# Antibody variants against a bacterial antibiotic biosynthesis monooxygenase

Target, a bacterial antibiotic biosynthesis monooxygenase: MSAVYRVDKFIVPDQAREEFWRNVRRTHAVLREQPGFLEEVLLERHSGPGRFNAVTIVKWASADDLAAARTAVEQAHRQIGFQPAEFFRTAGIEADLMNYVEVEA

Starting antibody Fv, with heavy (H:) and light (L:) chains each numbered sequentially: VH: EVQLVQSGAEVKKPGSSVKVSCKASGGTSSNPISSWVRQAPGQGLEWMGAITLINGGTNYAQKFQGRVTITADESTSTAYMELSSLRSEDTAVYYCARILNFYELEMYWGQGTLVTVSS VL: NFMLTQPHSVSESPGKTVTISCTRSSGRSGLLDVQWYQQRPGSAPTTVIYEDSKRPSGVPDRFSGSIDSSSNSASLTISGLKTEDEADYYCQSYDFSKGHVIFGGGTKLTVL

In silico complex, binder last:
Amino acid sequence: MSAVYRVDKFIVPDQAREEFWRNVRRTHAVLREQPGFLEEVLLERHSGPGRFNAVTIVKWASADDLAAARTAVEQAHRQIGFQPAEFFRTAGIEADLMNYVEVEA
Amino acid sequence: EVQLVQSGAEVKKPGSSVKVSCKASGGTSSNPISSWVRQAPGQGLEWMGAITLINGGTNYAQKFQGRVTITADESTSTAYMELSSLRSEDTAVYYCARILNFYELEMYWGQGTLVTVSS
Amino acid sequence: NFMLTQPHSVSESPGKTVTISCTRSSGRSGLLDVQWYQQRPGSAPTTVIYEDSKRPSGVPDRFSGSIDSSSNSASLTISGLKTEDEADYYCQSYDFSKGHVIFGGGTKLTVL
């Protein structure tokens, strides 16, 4: 089974920054408890001309583990009435969500 | 400003059930979550469960699973907690508590309802 | 679910500063979204801190809250202690994977 990296890139307006990271930390609290969770990295832009100012990375032992973790997060969000698509739309947050595999150097 | 007013004290026999009400007034809420928390004499706060009003979803502490039922009536802004198969150790003050949504976690508390379970 | 551990009691003199700790037990998740409640004898709890460090309207600024990520703990600090601060204090957080509310065991503050 190959490891899979979930990489989410965001454009987060300044006024939404605090609430954005609060919701990311809540979601990652769920992710850390899921089977197949290996690593996480939360990044803010330091410098450079790119548009994305926030990046979250989670390494999973397999694509199946990632899929199960997505289901667990959806359940947790429903339990608290959190609607991520509505939050992003209302806060003006843009996202680029993709899964990657490691390439040998 | 949110105010939570609970139903009055009750005295119950072992093996029976109790249903406590909590009426909310004031404030604007988009996705309220109503919790029930009890406190036995001289003891700490113990969370029993909650209902998420936007979808009616309930969540119960493992200790109370199977004995507690939390419901809500949107038309009267009232939440209910029913605890069945009562025992003497269920003697406690039962509080309702509410947050207006999960984006602002300031909790508002009801005045408490004493439930005494005795033979 | 995880547990939140608080000291059973603390005491300090009027005018001094006291800190009440709240430590999360096991698990890989860090402590976040911590509330603090004050409960005087015979009364319902009231919120003194929410979301780690925010004060509700009407709560004096001598009440402050913080999180220490390195020790997976939160602290409630009360400066300029007054006799009216004598109460039980509870921390509270959430187990987000289960959607459960977790309370600490409570701390009795005595102002001597």
């Amino acid at each position: 089974m190959s490891a899979v990296y979930r990489v989410d890139k965001f454009i987060v307006p300044d006024q939404a920054r605090e609430e954005f990271w609060r919701n990311v930390r809540r979601t990652h609290a769920v992710l850390r408890e899921q089977p197949g969770f290996l690593e996480e990295v939360l990044l803010e832009r330091h410098s450079g001309p790119g548009r994305f100012n926030a990046v979250t990375i989670v390494k999973w032992a397999s694509a199946d583990d990632l899929a199960a973790a997505r289901t667990a997060v959806e359940q947790a969000h429903r339990q608290i009435g959190f609607q991520p698509a509505e939050f992003f739309r209302t806060a003006g947050i843009e996202a680029d969500l993709m899964n990657y595999v490691e390439v040998e150097a | 400003e949110v105010q939570l007013v609970q139903s009055g004290a009750e005295v119950k026999k072992p093996g029976s059930s109790v249903k406590v009400s909590c009426k909310a007034s004031g404030g604007t809420s988009s996705n309220p979550i109503s919790s029930w928390v009890r406190q036995a004499p001289g003891q700490g706060l113990e969370w029993m469960g909650a209902i998420t009003l936007i979808n009616g979803g309930t969540n119960y502490a493992q200790k109370f699973q199977g004995r507690v039922t939390i419901t809500a009536d949107e038309s009267t802004s009232t939440a209910y907690m029913e605890l069945s198969s009562l025992r003497s150790e269920d003697t406690a003050v039962y509080y309702c508590a509410r947050i207006l949504n999960f984006y602002e976690l300031e909790m508002y508390w009801g005045q408490g309802t004493l439930v005494t379970v005795s033979s | 679910n995880f547990m939140l551990t608080q000291p059973h009691s603390v005491s300090e003199s009027p005018g001094k500063t006291v800190t009440i700790s709240c430590t999360r037990s096991s698990g890989r998740s860090g402590l976040l979204d911590v509330q603090w409640y004050q409960q005087r004898p015979g009364s319902a709890p009231t919120t003194v801190i929410y979301e780690d460090s925010k004060r509700p309207s009407g709560v004096p600024d001598r009440f402050s809250g913080s999180i220490d990520s390195s020790s997976n703990s939160a602290s409630l600090t009360i400066s300029g202690l007054k006799t009216e601060d004598e109460a039980d204090y509870y921390c509270q957080s959430y187990d987000f994977s289960k959607g459960h509310v977790i309370f600490g065991g409570g701390t009795k503050l005595t102002v001597l």

All structures and outcomes here are computed predictions, and none has been tested by experiment.

Candidate 1. The edit L:F96A is predicted to destabilize the complex severely. In the starting design, this CDR-L3 phenylalanine rests against target R26; with alanine, the antibody cannot be placed reliably. The ring probably supplies packing that a methyl group cannot, and the start remains the current lead.

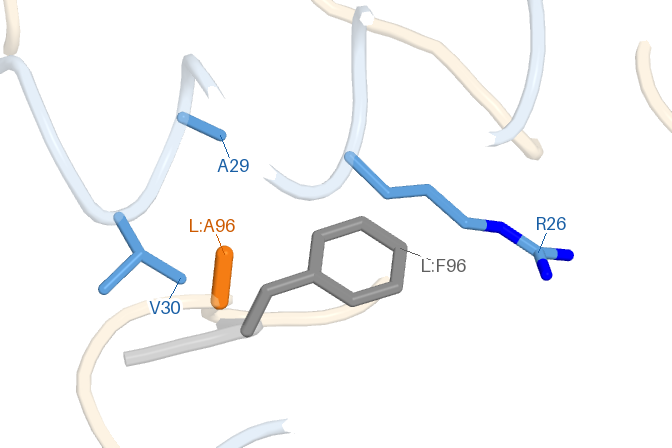
L:F96A, overlaid on the earlier pose, with the old side chain gray, the new one orange and target R26, A29 and V30 blue. In every panel, a dashed line is a polar contact in that particular model; the text follows the consensus of the predictions, so the two can differ.

Candidate 2. With H:F102L in CDR-H3, predicted affinity is lower. Phenylalanine lies against both target R26 and I80. Leucine keeps the backbone hydrogen bond to R26 but packs against target I80 and F82, and the salt bridge from L:D33 to target R22 disappears. A flat ring seems better suited to spanning R26 and I80.

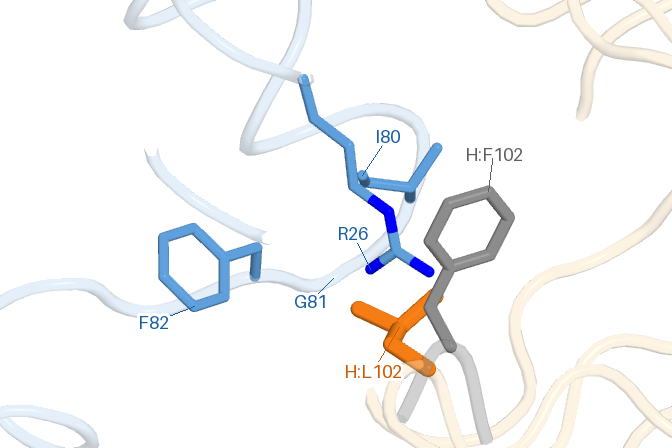
H:F102L beside target R26, I80, G81 and F82.

Candidate 3. The combination of H:E104W, L:E51W and L:F96Q comes out far behind in the prediction. No dependable binding geometry emerges. H:E104 has no steady partner to lose, but L:E51 forms a salt bridge with target R22 and L:F96 covers target R26. Losing either contact, or adding two bulky tryptophans, could be responsible.

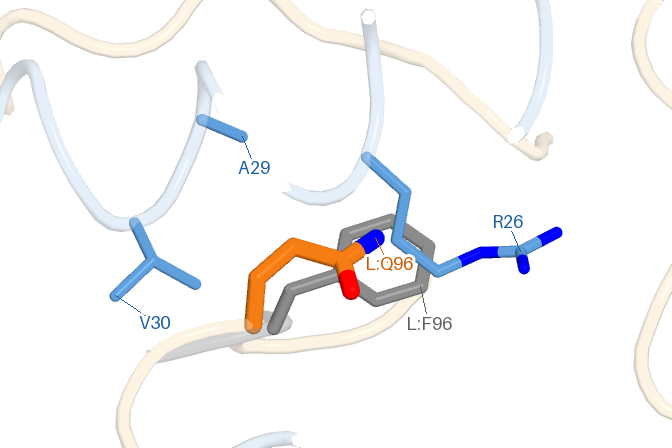
L:F96Q beside target R26, A29 and V30.

Candidate 4. Together, L:S29V and L:F96P are expected to reduce affinity sharply. The placement of the antibody becomes uncertain. Valine lacks the hydroxyl of the serine, which hydrogen-bonds to the backbone of target A29, while proline removes the ring from target R26 and constrains the loop. Their effects cannot be separated here.

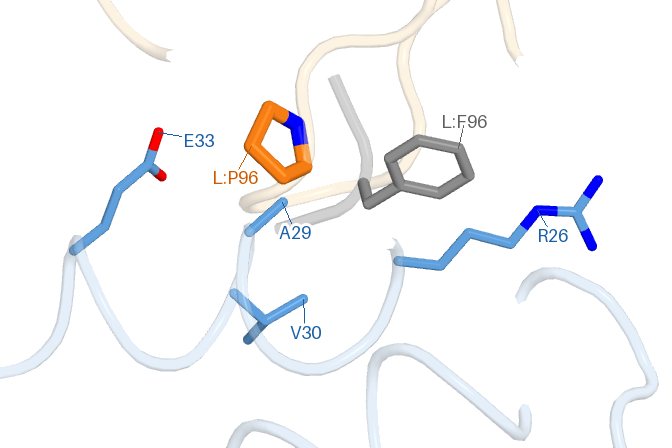
L:F96P, overlaid on the earlier pose, near target R26, A29, V30 and E33.

Candidate 5. L:R28K leaves predicted affinity about the same and is not kept. The CDR-L1 arginine touches target R32 and F37, whereas lysine retains only R32, and H:T52 gains packing against target Q79. The F37 contact therefore appears dispensable.

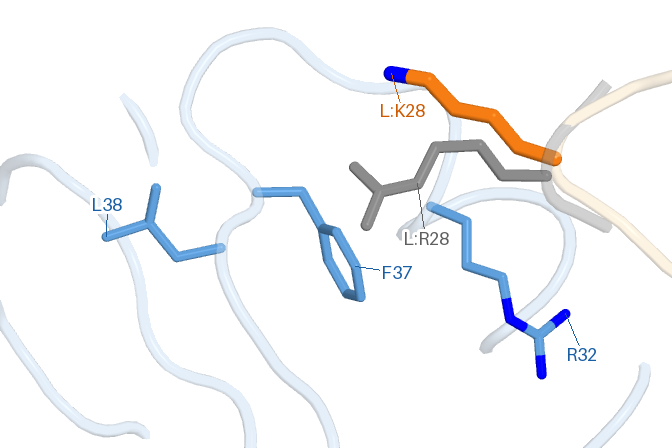
L:R28K beside target R32, F37 and L38.

Candidate 6. With H:N31F, H:I33T and L:R28Y, the modelled interface deteriorates greatly. No reliable arrangement of the complex remains. Phenylalanine has no polar side chain to replace H:N31 in hydrogen-bonding to the backbone of target I80 and G81, and threonine offers I80 less hydrophobic surface than isoleucine. Tyrosine may also fit poorly beside target R32, so no single edit takes the blame.

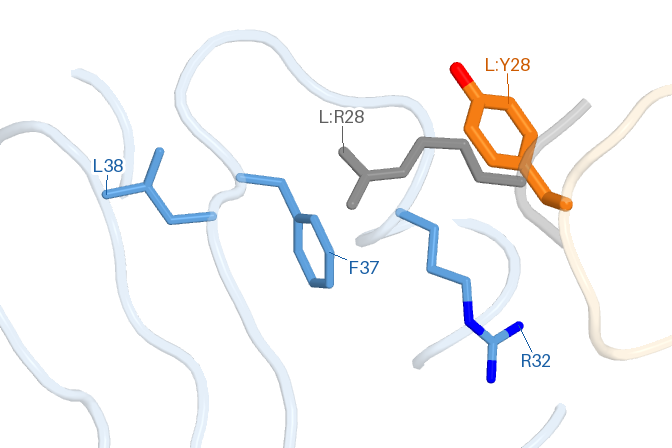
L:R28Y beside target R32, F37 and L38.

Candidate 7. L:F96Y is expected to enhance affinity, and this variant becomes the current lead. Tyrosine preserves the packing against target R26, adds a hydrogen bond to it and reaches target I80. Elsewhere, small packing contacts are exchanged, and L:D95 no longer sits close to the like charge of target E33. The likely advantage is a polar group added without sacrificing the ring.

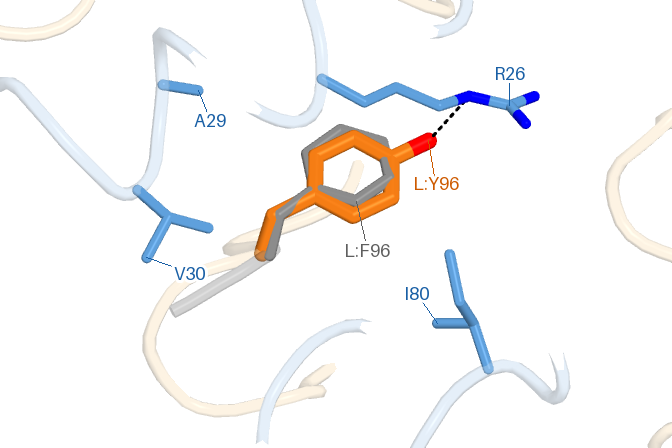
L:F96Y beside target R26, A29, V30 and I80.

Candidate 8. The pair H:G57V and L:G99F comes out level with the current lead in the prediction and is set aside. The glycines make little or no contact, whereas valine meets target Q79 and phenylalanine covers target Q79 and I80. H:N31 loses packing against target G81, and L:S29 trades a hydrogen bond to target E33 for one to R32. Added contact evidently need not bring a net benefit.

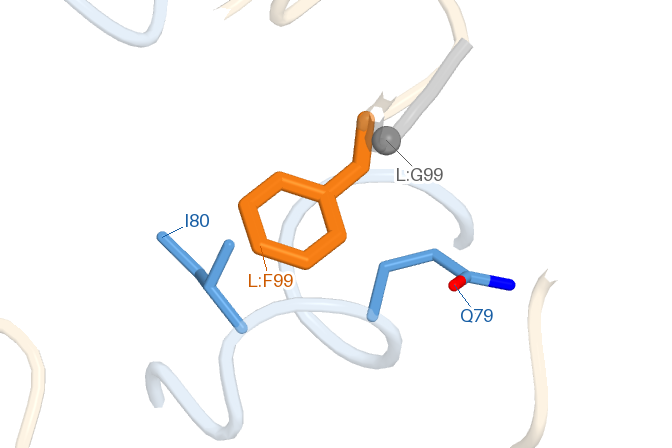
L:G99F beside target Q79 and I80.

Candidate 9. Predicted affinity is much lower with H:I33W, H:I54H and L:D33Q. The antibody finds no convincing position. Neutral glutamine cannot reproduce the salt bridges from L:D33 to target R22 and R26, and tryptophan may be too large for the place H:I33 occupies against target I80. H:I54 only grazes target G81, although its edit may also contribute.

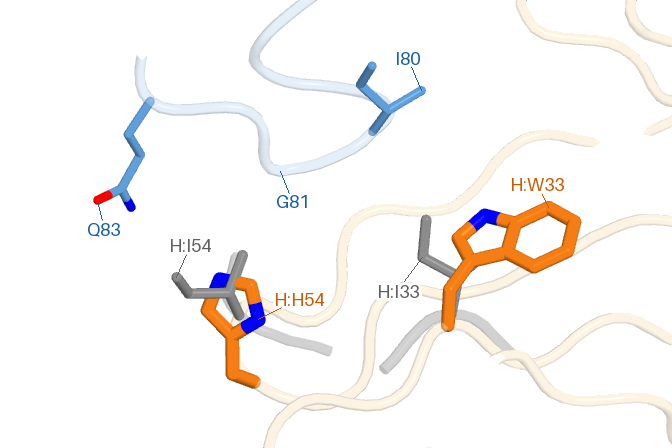
H:I33W and H:I54H, overlaid on the earlier pose, near target I80, G81 and Q83.

Candidate 10. The edits H:I33L, H:Y103F and L:Y96F are predicted to destabilize the complex. Leucine loses isoleucine's contact with target I80, and L:F96 gives up both I80 and the hydrogen bond to target R26. H:F103 adds packing against target N23 and F82, apparently without compensating. Reversing the edit of candidate 7 probably explains part of the decline.

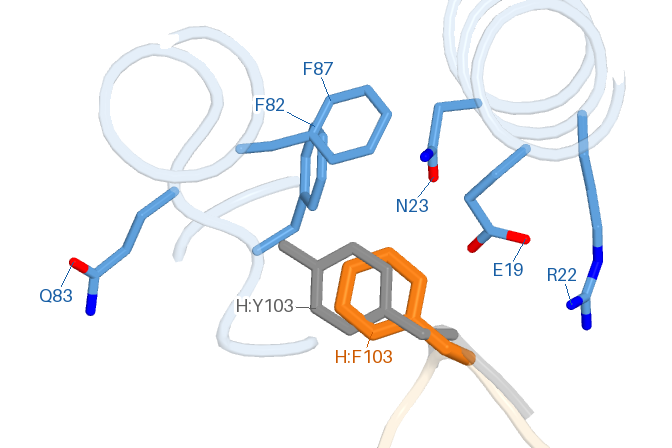
H:Y103F among target E19, R22, N23, F82 and F87.

Candidate 11. With H:G57V, H:Y103G and L:G99F, the modelled interface improves, and all three edits enter the current lead. H:V57 again meets target Q79, and L:F99 covers Q79 and I80. The only difference from candidate 8 is H:Y103G, so that edit tips the balance in this background. The contacts do not explain why: glycine merely brushes target E19, giving up tyrosine's packing against E19 and F87 and a backbone hydrogen bond to R22. Greater freedom in CDR-H3 is one possibility.

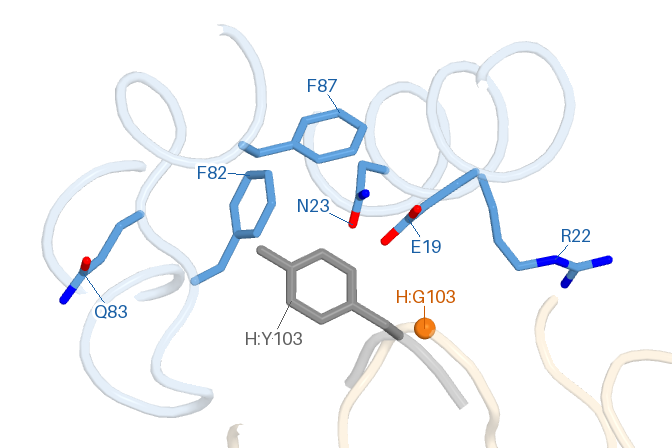
H:Y103G among target E19, R22, N23, F82 and F87.

Candidate 12. Combining H:I33Y with L:F99L is expected to reduce affinity greatly. Both original residues press against target I80, with L:F99 also covering Q79, and the variant has no well-defined binding position. Enlarging one neighbour of I80 while shrinking another may spoil the fit around it.

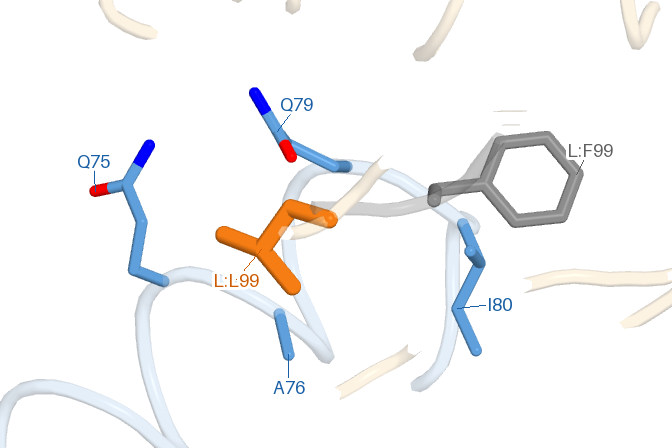
L:F99L beside target Q75, A76, Q79 and I80.

Candidate 13. The single edit L:S29I falls far behind in the prediction. Serine hydrogen-bonds to target E33 and the backbone of A29, while isoleucine makes no lasting contact. Nearby, L:R28 and L:L32 lose their packing against target R32 and R25, respectively. This suggests that a branched hydrophobic side chain disturbs the seating of CDR-L1.

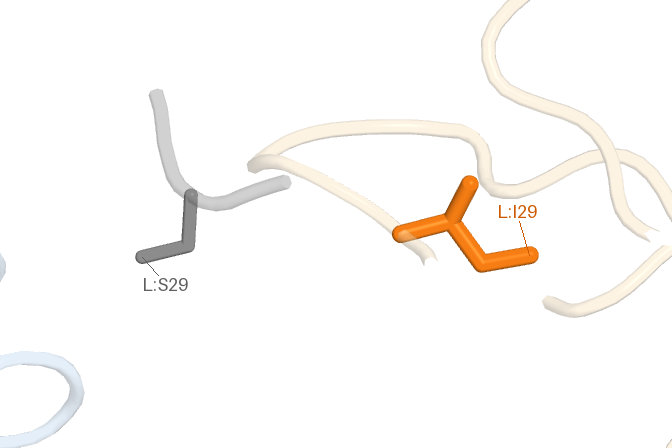
L:S29I, with the earlier binder overlaid on the new pose.

Candidate 14. L:R28A and L:S29N together are predicted to stabilize the complex, and both join the current lead. Arginine's packing and hydrogen bond at target R32 disappear, as do serine's bonds to target A29 and E33; the new residues only skim R32. These contacts do not account for the gain, and neither edit is tested alone. The result does suggest that candidate 13 suffers more from introducing isoleucine than from losing serine's bonds.

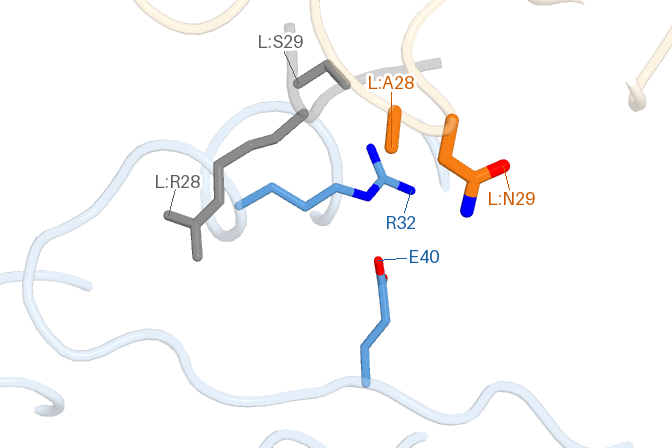
L:R28A and L:S29N near target R32 and E40, with the earlier binder overlaid on the new pose.

Candidate 15. After H:N55E and L:Y96L, the modelled interface deteriorates markedly. Glutamate forms a salt bridge with target R78 in place of a hydrogen bond to its backbone. Leucine still touches target R26 but loses tyrosine's hydrogen bond and its reach to I80. The antibody shifts, and H:N31 and H:T52 lose their bonds to the backbone of target Q79 through G81, apparently more than the new charge pair can repay.

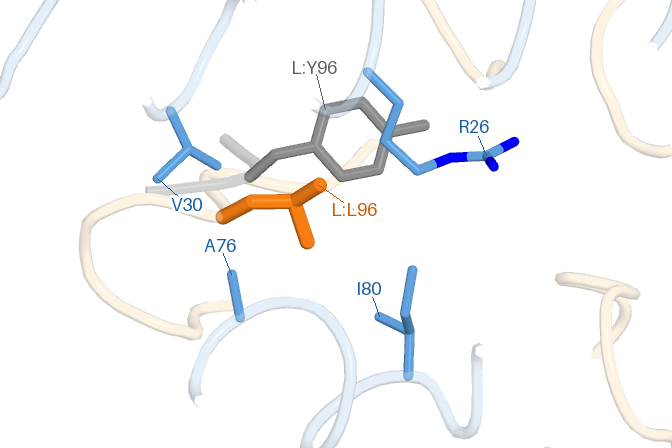
L:Y96L beside target R26, V30, A76 and I80.

Candidate 16. With L:Y96Q and L:K98H, predicted affinity is far lower. Glutamine leaves target R26 and I80 for A29, and the salt bridge from L:D52 to target R22 is lost. Lysine and histidine alike hardly reach target Q79, so removing the tyrosine is the likelier cause. Polarity seems a poor substitute for the ring.

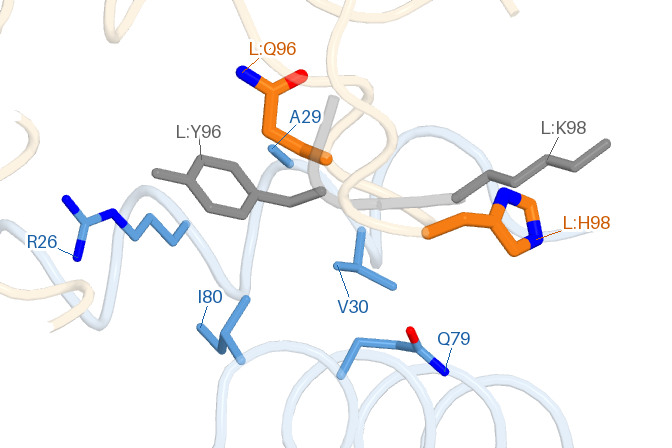
L:Y96Q and L:K98H near target R26, A29, V30, Q79 and I80.

Candidate 17. L:Y96W comes out behind in the prediction. Tryptophan still packs against target R26 and I80 but makes no hydrogen bond to R26. H:F102 also loses its packing against R26, and L:F99 against target Q79, which suggests that the larger ring crowds its neighbours.

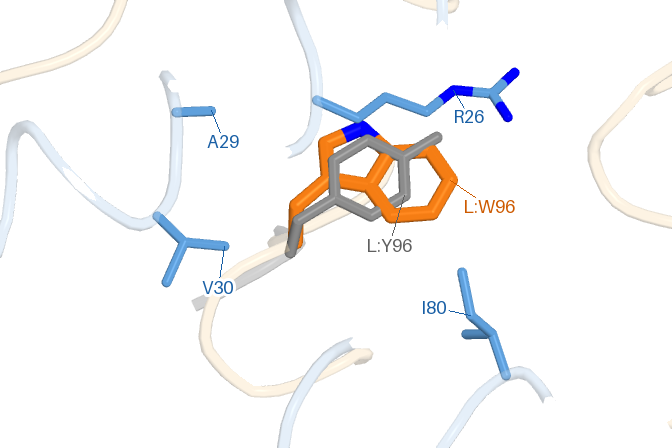
L:Y96W beside target R26, A29, V30 and I80.

Candidate 18. The CDR-L2 edits L:E51Y and L:D52W are predicted to destabilize the complex substantially. Both acidic residues form salt bridges with target R22; tyrosine only rests against it, and tryptophan has no steady partner. L:D33 also loses its bridge to R22, although H:E104 gains one. Aromatic bulk appears unable to replace the cluster of negative charge around this arginine.

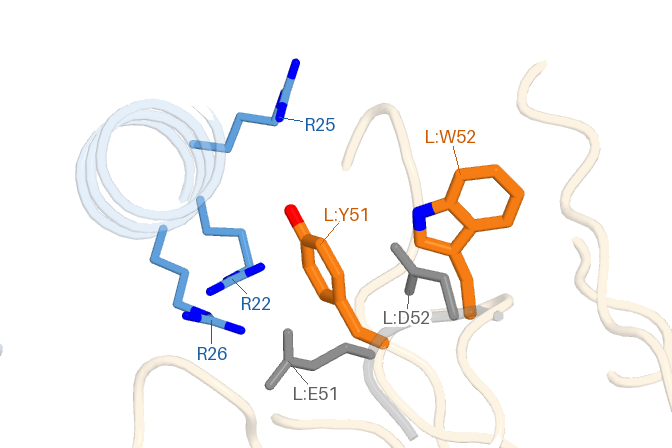
L:E51Y and L:D52W near target R22, R25 and R26.

The best design overall is candidate 14, which comes out far ahead of the start in the prediction and has a confidently modelled interface. It carries H:G57V, H:Y103G, L:R28A, L:S29N, L:F96Y and L:G99F.

Its sequence is: VH: EVQLVQSGAEVKKPGSSVKVSCKASGGTSSNPISSWVRQAPGQGLEWMGAITLINGVTNYAQKFQGRVTITADESTSTAYMELSSLRSEDTAVYYCARILNFGELEMYWGQGTLVTVSS VL: NFMLTQPHSVSESPGKTVTISCTRSSGANGLLDVQWYQQRPGSAPTTVIYEDSKRPSGVPDRFSGSIDSSSNSASLTISGLKTEDEADYYCQSYDYSKFHVIFGGGTKLTVL

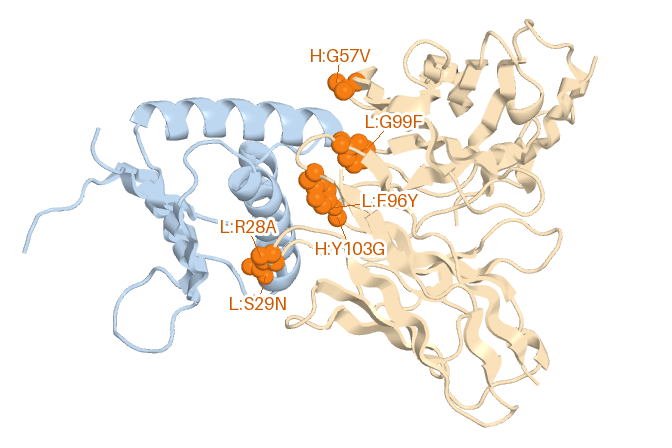
The whole final complex, with the target pale blue, the binder pale orange and side chains that differ from the start as orange spheres.

The predictions favor a binder that holds two patches of the target together: the helical arginines R22 and R26, and the stretch from R78 to G81 where a helix gives way to a loop. The arginines call for acidic side chains, with L:D33 pairing with both and L:E51 and L:D52 with R22. Aromatic rings at H:102 and L:96 link target R26 to I80. Tyrosine is the best residue tried at L:96, probably because it both packs and hydrogen-bonds.

At the second patch, the favored design uses the small polar residues H:N31, H:T52 and H:N55 to bond to the target backbone, and hydrophobic H:I33 to meet target I80. H:V57 and L:F99 add packing there, but come out ahead only alongside glycine at H:103. Close contact from L:28 and L:29 appears unnecessary, and alanine and asparagine serve well together.

The predictions disfavor removing or enlarging the ring at L:96, leucine at H:102, a branched hydrophobic residue at L:29, and aromatic replacements for the acids around target R22. Every candidate that replaces H:I33 also falls behind, although always in company with other edits.